Researcher: A proline, the second of two adjacent ones in a loop, marks this site on the bacterial sigma 54 modulation protein / S30EA ribosomal protein.

The target sequence is: MKVQLNTDKNVQADESLVNHAQEALETALGRFGDQILRVEVHVSDVNGGKSGDNDKHCTMEARVENRPPVVASHDADTVRAAVTGAARKLQRVLDSSFGKLGA

The starting nanobody is: QLQLVETGGGLVKPGGSLRLSCVVSGFTLRDGLYAWVRQAPGKELEWVSSILVKTGSTYYEDSVKGRFTISTDNAKNTLYLQMSSLKPEDTAVYYCARWDEDSDEADFYHWGQGTQVTVSS

The predicted pose of the binder on its target:
């Protein structure tokens, strides 16, 4: 599957983060095979000014062959945890939706 | 409380056009993933089209590509489905829906009430 990583100016996209996103998505979605055409990953730092908040936000949009797109998101204290959490939610959504809405 | 209300359905002859509207209340339209889904008599729900409003990305089921256009008007908090070159097999109840991956509902959507579209000569 193709993975595209996008970040806002408050988050640095480097090779380590790209590799982490690819591994998290392969673990979460690999069993769907070629049905997953593309996953767009958007990572941002929502607002570092509020104390105690999970301020790293990850949204993932999965394009599935001839099916509705799905979106999942997760907030966490770190970018890597936000990415992992979003990938897990995306897996749960895809596990459920593949049996519900046919194309 | 989120509410979705569809309007614009009706009876139209084959080859005709309709525009469906979905007024969203309780939420701003921004930052959502919205869909049109239809159910023909005696059939299961069929996904038609989706839009990710933040990016403007649009998605269509193959049988409606080139005939249907999904769009939004953020100022009116309204989602649209412009349908053209309508065929008898497009006859269905059309629902607008908002994606919510945290919904307690098994399908992850908040649904409108639906509007009937009938394509018949």
């Amino acid at each position: 599957m193709k993975v595209q990583l996008n970040t806002d100016k408050n988050v640095q996209a480097d090779e380590s983060l790209v590799n982490h996103a690819q591994e998290a998505l392969e673990t979460a979605l690999g069993r769907f095979g070629d049905q997953i055409l593309r996953v767009e990953v958007h990572v941002s730092d929502v607002n570092g000014g509020k104390s105690g908040d999970n301020d790293k936000h990850c949204t993932m949009e999965a394009r599935v062959e001839n099916r509705p797109p799905v979106v999942a998101s997760h907030d966490a204290d770190t970018v890597r945890a936000a990415v992992t959490g979003a990938a897990r939610k995306l897996q749960r959504v895809l596990d459920s939706s593949f049996g519900k809405l046919g194309a | 409380q989120l509410q979705l209300v569809e309007t614009g359905g009706g009876l139209v002859k084959p080859g005709g056009s309709l525009r469906l509207s979905c007024v969203v209340s309780g939420f701003t339209l921004r930052d959502g993933l919205y869909a049109w889904v239809r159910q023909a008599p005696g059939k299961e729900l069929e996904w038609v089209s989706s839009i990710l409003v933040k990016t403007g990305s649009t998605y269509y089921e193959d049988s409606v590509k080139g005939r249907f256009t999904i769009s939004t008007d953020n100022a009116k908090n309204t989602l649209y489905l412009q349908m053209s070159s309508l065929k008898p097999e497009d006859t269905a109840v059309y629902y607008c829906a908002r994606w919510d991956e945290d919904s307690d509902e098994a399908d992850f959507y908040h649904w409108g009430q639906g509007t009937q579209v009938t394509v018949s000569s």

How do they meet?

Modeller: All structures and binding effects here are computed, not measured in a laboratory. Numbering runs sequentially along each chain, without an antibody scheme. That proline, target Pro69, lies against binder Leu33, Trp47, Ser50 and Tyr59. The binder's CDR3 loop reaches the adjoining target strand and a helix.

Researcher: What do the binder substitutions p.Leu33Trp and p.Phe108Glu do?

Modeller: Predicted affinity falls. Leu33 in CDR1 rests on target Pro69, Val70 and Val71, and Phe108 in CDR3 on target Val93 and Ser96. The mutant has no reliable pose, but tryptophan may crowd its patch, and glutamate may suit a valine neighbour poorly.

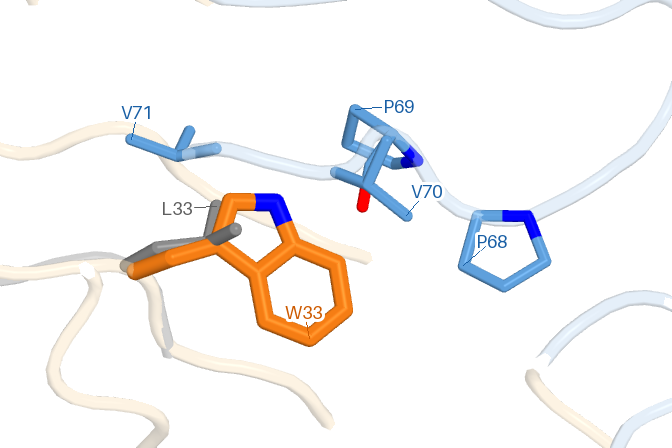
p.Leu33Trp is overlaid on the earlier pose, with the old side chain gray, the new orange and target Pro68 to Val71 blue. These views use one predicted model apiece and draw its polar contacts as dashes; a bond that most other predictions lack is treated as absent in the text.

Researcher: And p.Leu33Thr with p.Ser50Phe?

Modeller: This also lowers predicted affinity. Ser50 in CDR2 sits against target Pro69, where a ring may not fit, while threonine offers the target valines less hydrophobic surface than leucine. The mutant's placement is uncertain, so both are inferences.

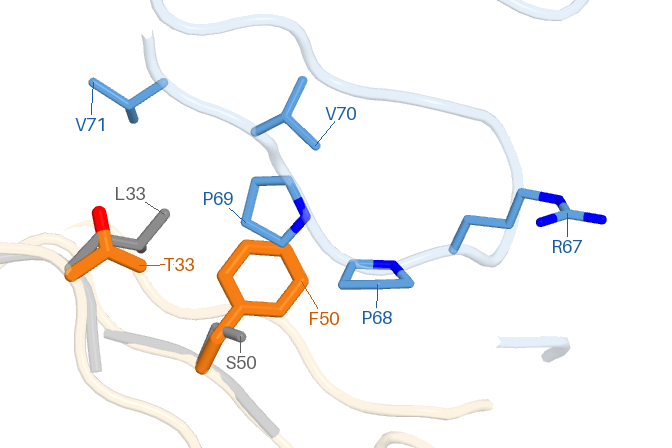
p.Leu33Thr and p.Ser50Phe are overlaid on the earlier pose beside target Arg67 to Val71.

Researcher: What about p.Thr55Tyr and p.Tyr109Trp?

Modeller: Predicted affinity rises, making this the best design so far. Thr55 in CDR2 has no stable partner, whereas the longer tyrosine reaches target His42 and Thr59. In CDR3, position 109 trades target Leu101 for Pro68, and prolines often pair well with aromatic rings. Binder Ser57 also gains a hydrogen bond to target Glu61, although binder Asp62 releases target Asn66. Either substitution could be responsible, and both carry forward.

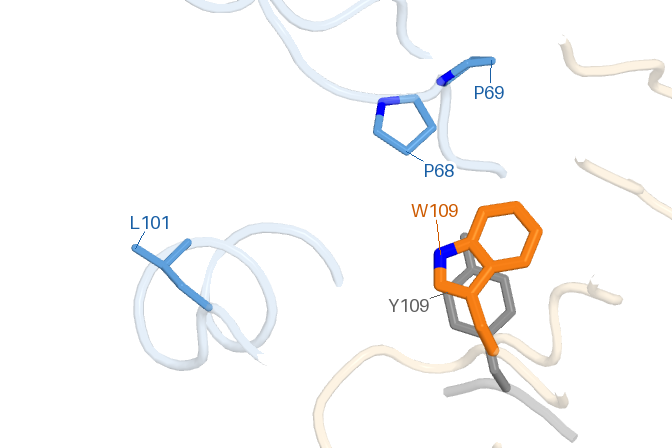
p.Tyr109Trp is shown with target Pro68, Pro69 and Leu101.

Researcher: How do p.Ser50Phe, p.Tyr55Leu and p.Ala106Asp fare on that background?

Modeller: Predicted affinity falls sharply. They remove the ring lying on target His42 and Thr59, add bulk beside Pro69, and put a charge where CDR3 grazes target Ser96 and Lys100. No dependable pose emerges to show which matters.

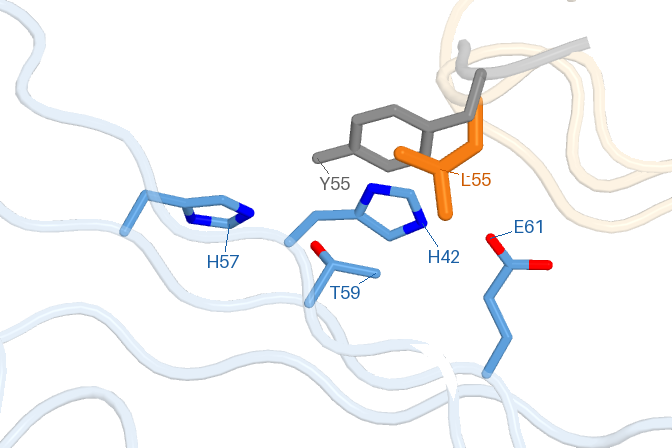
p.Tyr55Leu is overlaid on the earlier pose near target His42, His57, Thr59 and Glu61.

Researcher: And p.Ser103Ala with p.Asp104Pro?

Modeller: The pair raises predicted affinity and is kept. Neither CDR3 position holds a target contact before or after, though binder Phe108 now also meets target Ser97. Proline may stiffen the loop in a useful shape, but the contacts don't establish that.

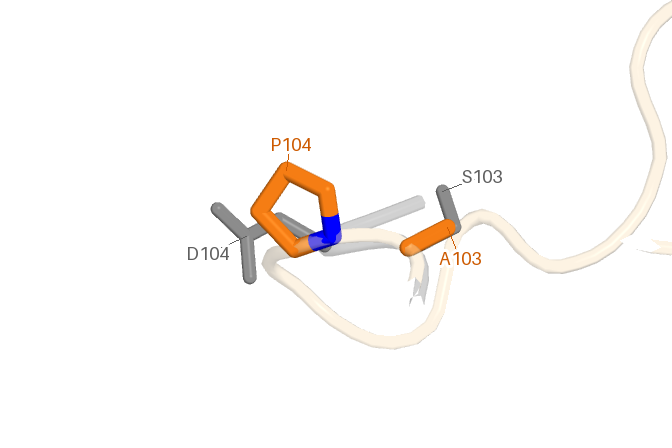
p.Ser103Ala and p.Asp104Pro are shown with no target residue near enough to draw.

Researcher: What follows from p.Ser50Leu and p.Tyr59Leu?

Modeller: A large fall in predicted affinity. Tyr59 in CDR2 hydrogen-bonds to target Glu61 and lies against Arg63 and Pro69, whereas leucine only brushes Glu61. Binder Leu50 still touches Pro69, but binder Leu33 loses target Val70. Losing tyrosine's ring and hydroxyl plausibly hurts, though position 50 may contribute.

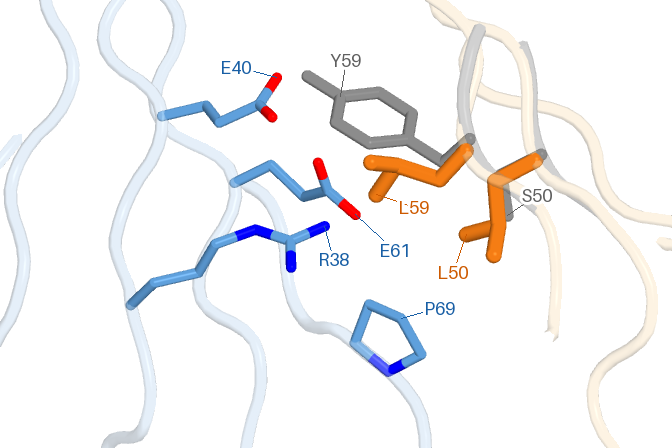
p.Tyr59Leu and p.Ser50Leu appear near target Glu40, Glu61 and Pro69, with the old binder overlaid on the new pose.

Researcher: What about p.Ser50Val with p.Asp107Trp?

Modeller: Predicted affinity drops steeply. Valine adds a branch beside target Pro69, and a bulky ring replaces a CDR3 aspartate that skims target Lys100. Crowding is possible at either place, but the mutant cannot be placed reliably.

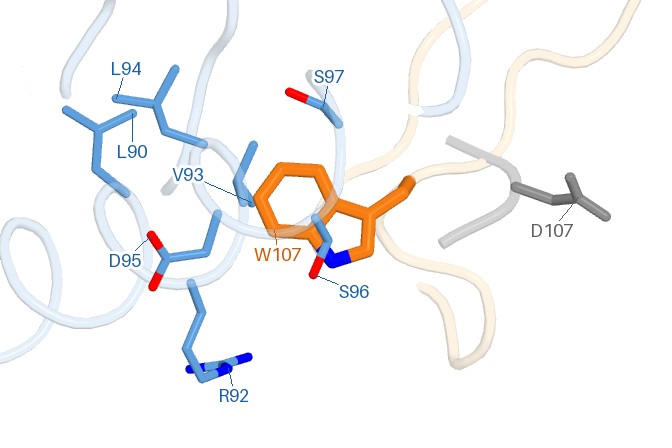
p.Asp107Trp is overlaid on the earlier pose near target Arg92, Val93 and Ser96.

Researcher: And p.Tyr55His with p.Trp99Phe?

Modeller: Predicted affinity falls a long way. Binder His55 keeps target His42 but loses Thr59. In CDR3, Trp99 covers target Val70, Val71 and Val93 and hydrogen-bonds to the Val71 backbone; phenylalanine here loses that bond and Val70. Binder Ser57 also loses its bond to target Glu61. The two effects cannot be separated here.

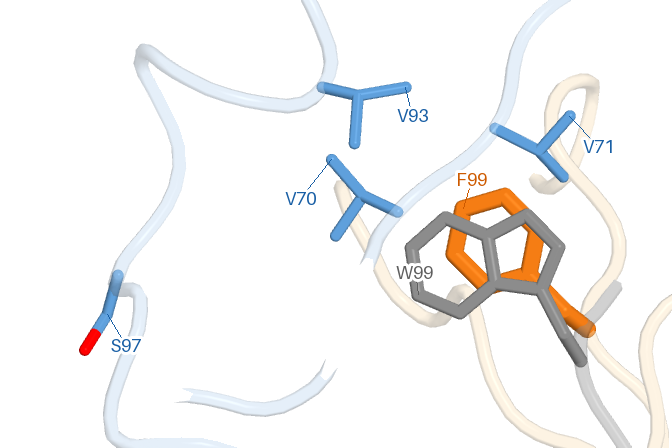
p.Trp99Phe is shown with target Val70, Val71, Val93 and Ser97.

Researcher: How about p.Trp99Tyr and p.Asp107Gly?

Modeller: That mutant has much lower predicted affinity. Tyrosine preserves the backbone bond to target Val71 but loses Val93, while glycine still skims target Lys100. Poorer hydrophobic coverage or a floppier loop could explain it.

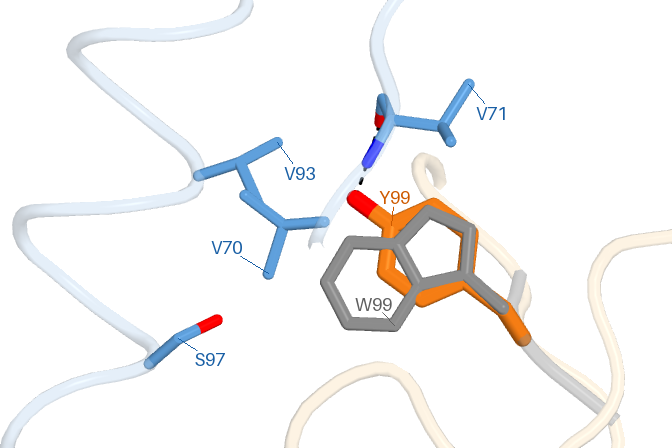
p.Trp99Tyr is shown with target Val70, Val71, Val93 and Ser97.

Researcher: What do p.Leu33Ile, p.Leu52Thr and p.Tyr55Thr do?

Modeller: They cut predicted affinity greatly. Binder Leu33 meets target Val70 and Val71, Leu52 in CDR2 meets target Glu61 and Val71, and Tyr55 meets target His42 and Thr59. The threonines may be too short to reach these strands, although no trustworthy pose confirms it.

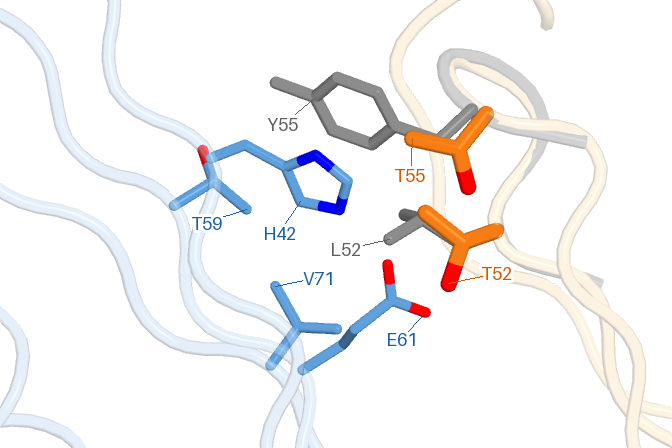
p.Tyr55Thr and p.Leu52Thr are overlaid on the earlier pose near target His42, Thr59, Glu61 and Val71.

Researcher: And p.Val53Ser, p.Gly56Asn and p.Trp99Phe together?

Modeller: Predicted affinity rises, and all three join the best design so far. CDR2 positions 53 and 56 have no lasting target contact before or after, but binder Tyr55 gains a hydrogen bond to target Thr59, perhaps through a shift in the loop. Binder Phe99 now covers target Val70, Val71 and Val93 without the backbone bond. That bond therefore seems dispensable, and the earlier fall with phenylalanine may reflect its partner, p.Tyr55His.

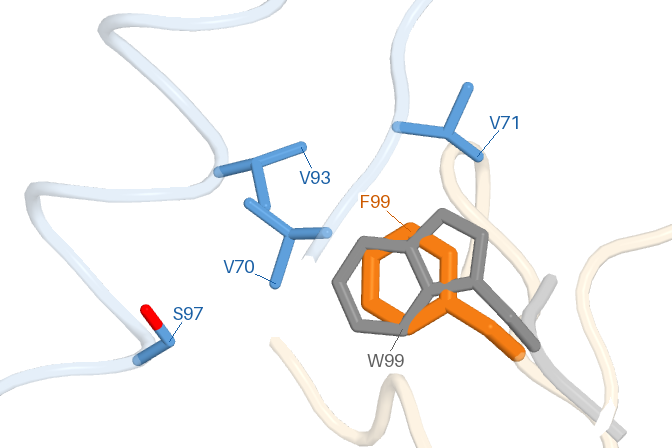
p.Trp99Phe appears beside target Val70, Val71, Val93 and Ser97.

Researcher: What happens with p.Tyr59Trp and p.Phe108Thr?

Modeller: Predicted affinity goes down. Binder Trp59 touches target Glu61 and Pro69 but lacks tyrosine's bond to Glu61 and contact with Arg63. Threonine gives up phenylalanine's hold on target Val93 and Ser96, probably for lack of reach.

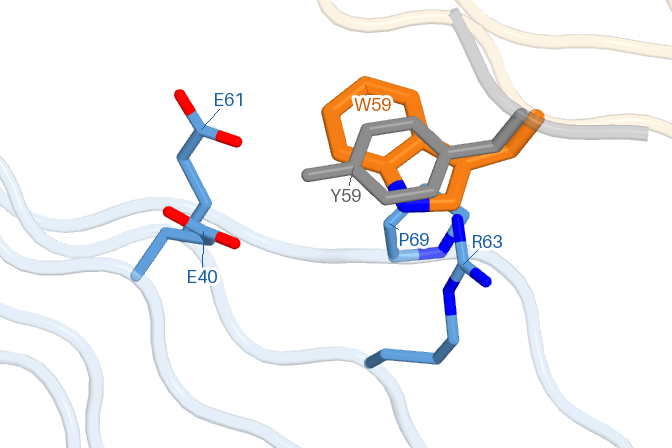
p.Tyr59Trp is shown with target Glu40, Glu61, Arg63 and Pro69.

Researcher: And p.Tyr55Ser with p.Ala106Glu?

Modeller: There is a fall in predicted affinity. Glutamate exchanges alanine's contact with target Ser96 for a salt bridge to Arg92, but serine loses target His42 and Thr59, and binder Ser57 no longer bonds to target Glu61. A new charge pair apparently doesn't make up for those losses.

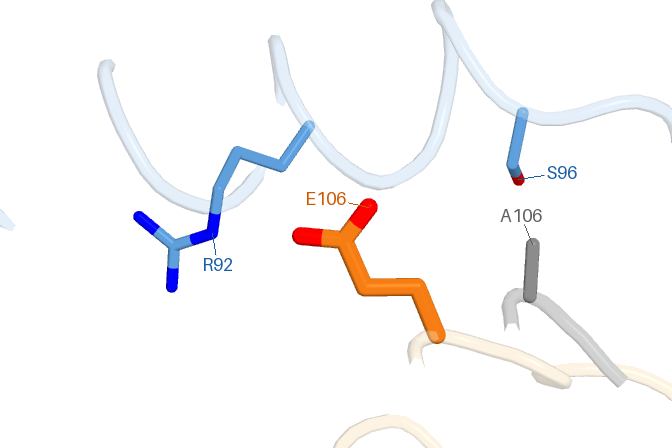
p.Ala106Glu is shown with target Arg92 and Ser96.

Researcher: What about p.Lys54Asn and p.Phe108His?

Modeller: Predicted affinity declines. Position 54 in CDR2 loses a glancing contact with target His57. Binder His108 keeps target Val93 and hydrogen-bonds to Ser96, yet binder Tyr59 loses its bond to target Glu61 and its contact with Pro69. The cost may lie in those more distant changes.

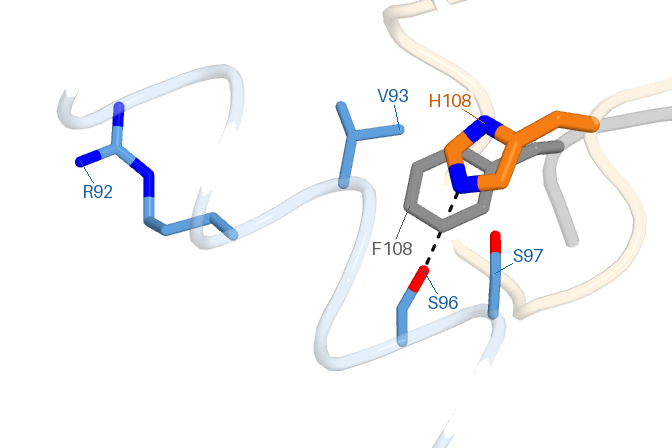
p.Phe108His is shown with target Arg92, Val93, Ser96 and Ser97.

Researcher: And p.Leu52His with p.Phe108Arg?

Modeller: Predicted affinity falls heavily. Leucine against target Glu61 and phenylalanine against target Val93 and Ser96 both give way to polar side chains. Arginine might be repelled by target Arg92, but the pose is too uncertain to tell.

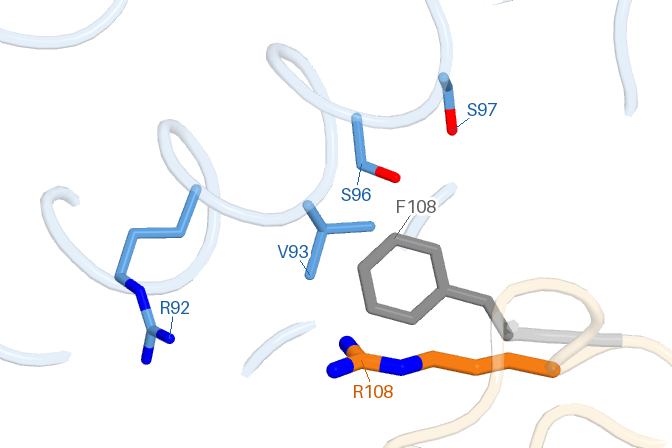
p.Phe108Arg is shown with target Arg92, Val93, Ser96 and Ser97.

Researcher: How do p.Ser50Ile and p.Glu101Lys fare?

Modeller: Predicted affinity is far lower. Glu101 in CDR3 forms a salt bridge with target Lys89, touches Ala72 and hydrogen-bonds to the Ser73 backbone. Lysine would face a like charge, and isoleucine could crowd target Pro69, though neither can be checked without a reliable pose.

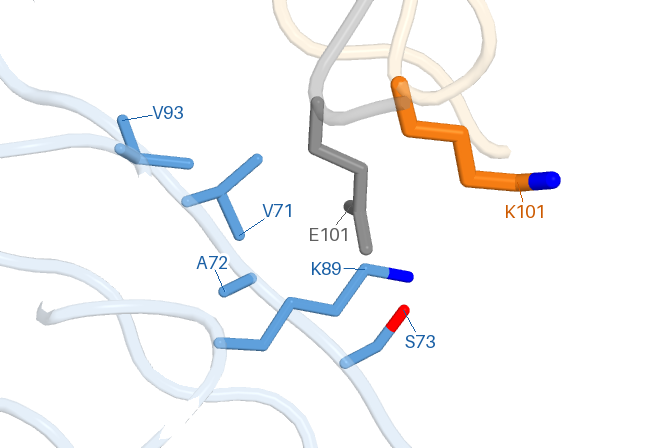
p.Glu101Lys is overlaid on the earlier pose near target Ala72, Ser73 and Lys89.

Researcher: What about p.Asp31His and p.Ser57Asp?

Modeller: They bring a steep fall in predicted affinity. Position 31 in CDR1 has no steady partner either way. At 57, serine's hydrogen bond to target Glu61 gives way to a negative charge beside target Glu40 and Glu61. Repulsion probably outweighs the aspartate's new bond to target His42.

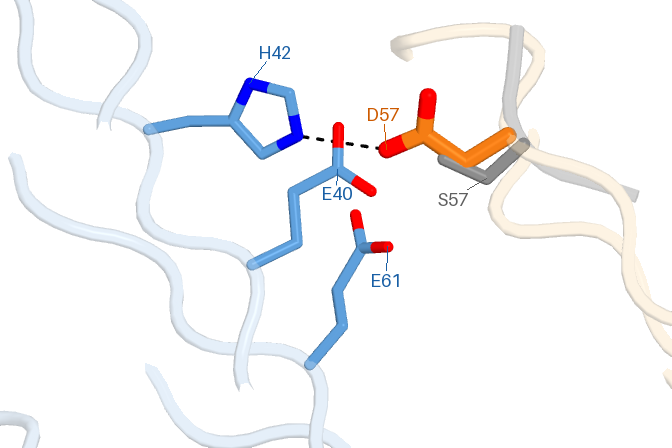
p.Ser57Asp is shown with target Glu40, His42 and Glu61.

Researcher: And p.Lys54Tyr, p.Glu101His and p.Trp109Leu?

Modeller: Predicted affinity falls sharply. The mutant removes the charge paired with target Lys89 and the ring on target Pro68, and adds a ring near target His57. With no credible pose, the cause remains open.

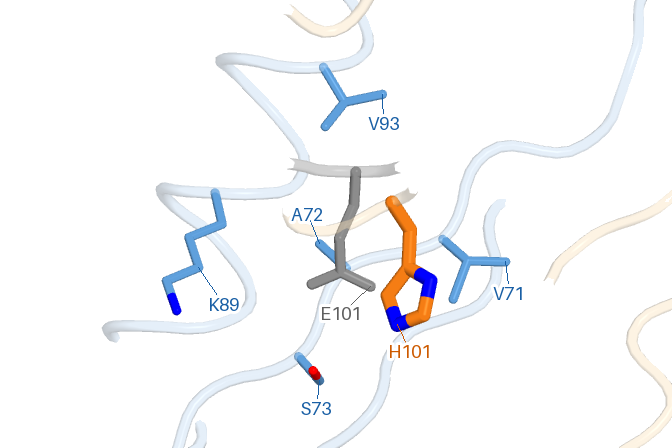
p.Glu101His is shown with target Ala72, Ser73 and Lys89.

Researcher: Which design is best overall?

Modeller: The one carrying p.Val53Ser, p.Thr55Tyr, p.Gly56Asn, p.Trp99Phe, p.Ser103Ala, p.Asp104Pro and p.Tyr109Trp. Its predicted affinity is far above the starting design's, and its interface is modelled with moderate confidence.

Its sequence is: QLQLVETGGGLVKPGGSLRLSCVVSGFTLRDGLYAWVRQAPGKELEWVSSILSKYNSTYYEDSVKGRFTISTDNAKNTLYLQMSSLKPEDTAVYYCARFDEDAPEADFWHWGQGTQVTVSS

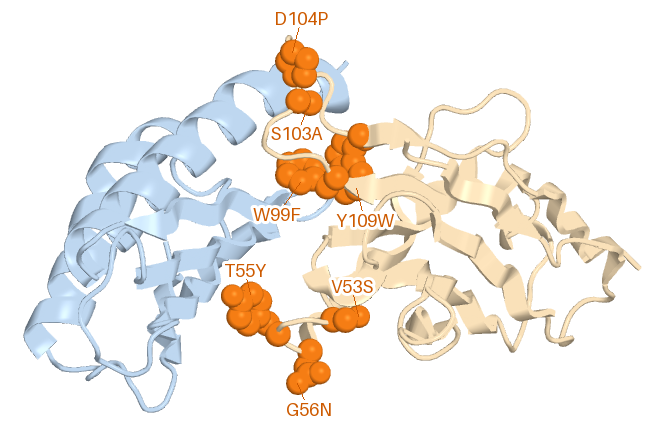
The whole final complex shows the target in pale blue and the binder in pale orange, with side chains that differ from the start as orange spheres.

Researcher: What does this target want from a binder?

Modeller: Because substitutions come in groups, each preference is an inference. The predictions favor hydrophobic cover for the target's valines: binder Leu33 and Phe99 on Val70 and Val71, and binder Phe99 and Phe108 on Val93. Aromatic binder residues Trp47, Tyr59 and Trp109 suit the target's proline loop. Along the polar strands, neutral hydroxyls are favored, with binder Tyr55 bonding to target Thr59, and binder Ser57 and Tyr59 to target Glu61. Acidic binder residues at 101 and 102 complement target Lys89.

The predictions disfavor mutants that enlarge binder Ser50, replace Tyr55 or Tyr59, make position 108 polar, remove the negative charge at 101, or place an acid at 57 beside the target's glutamates.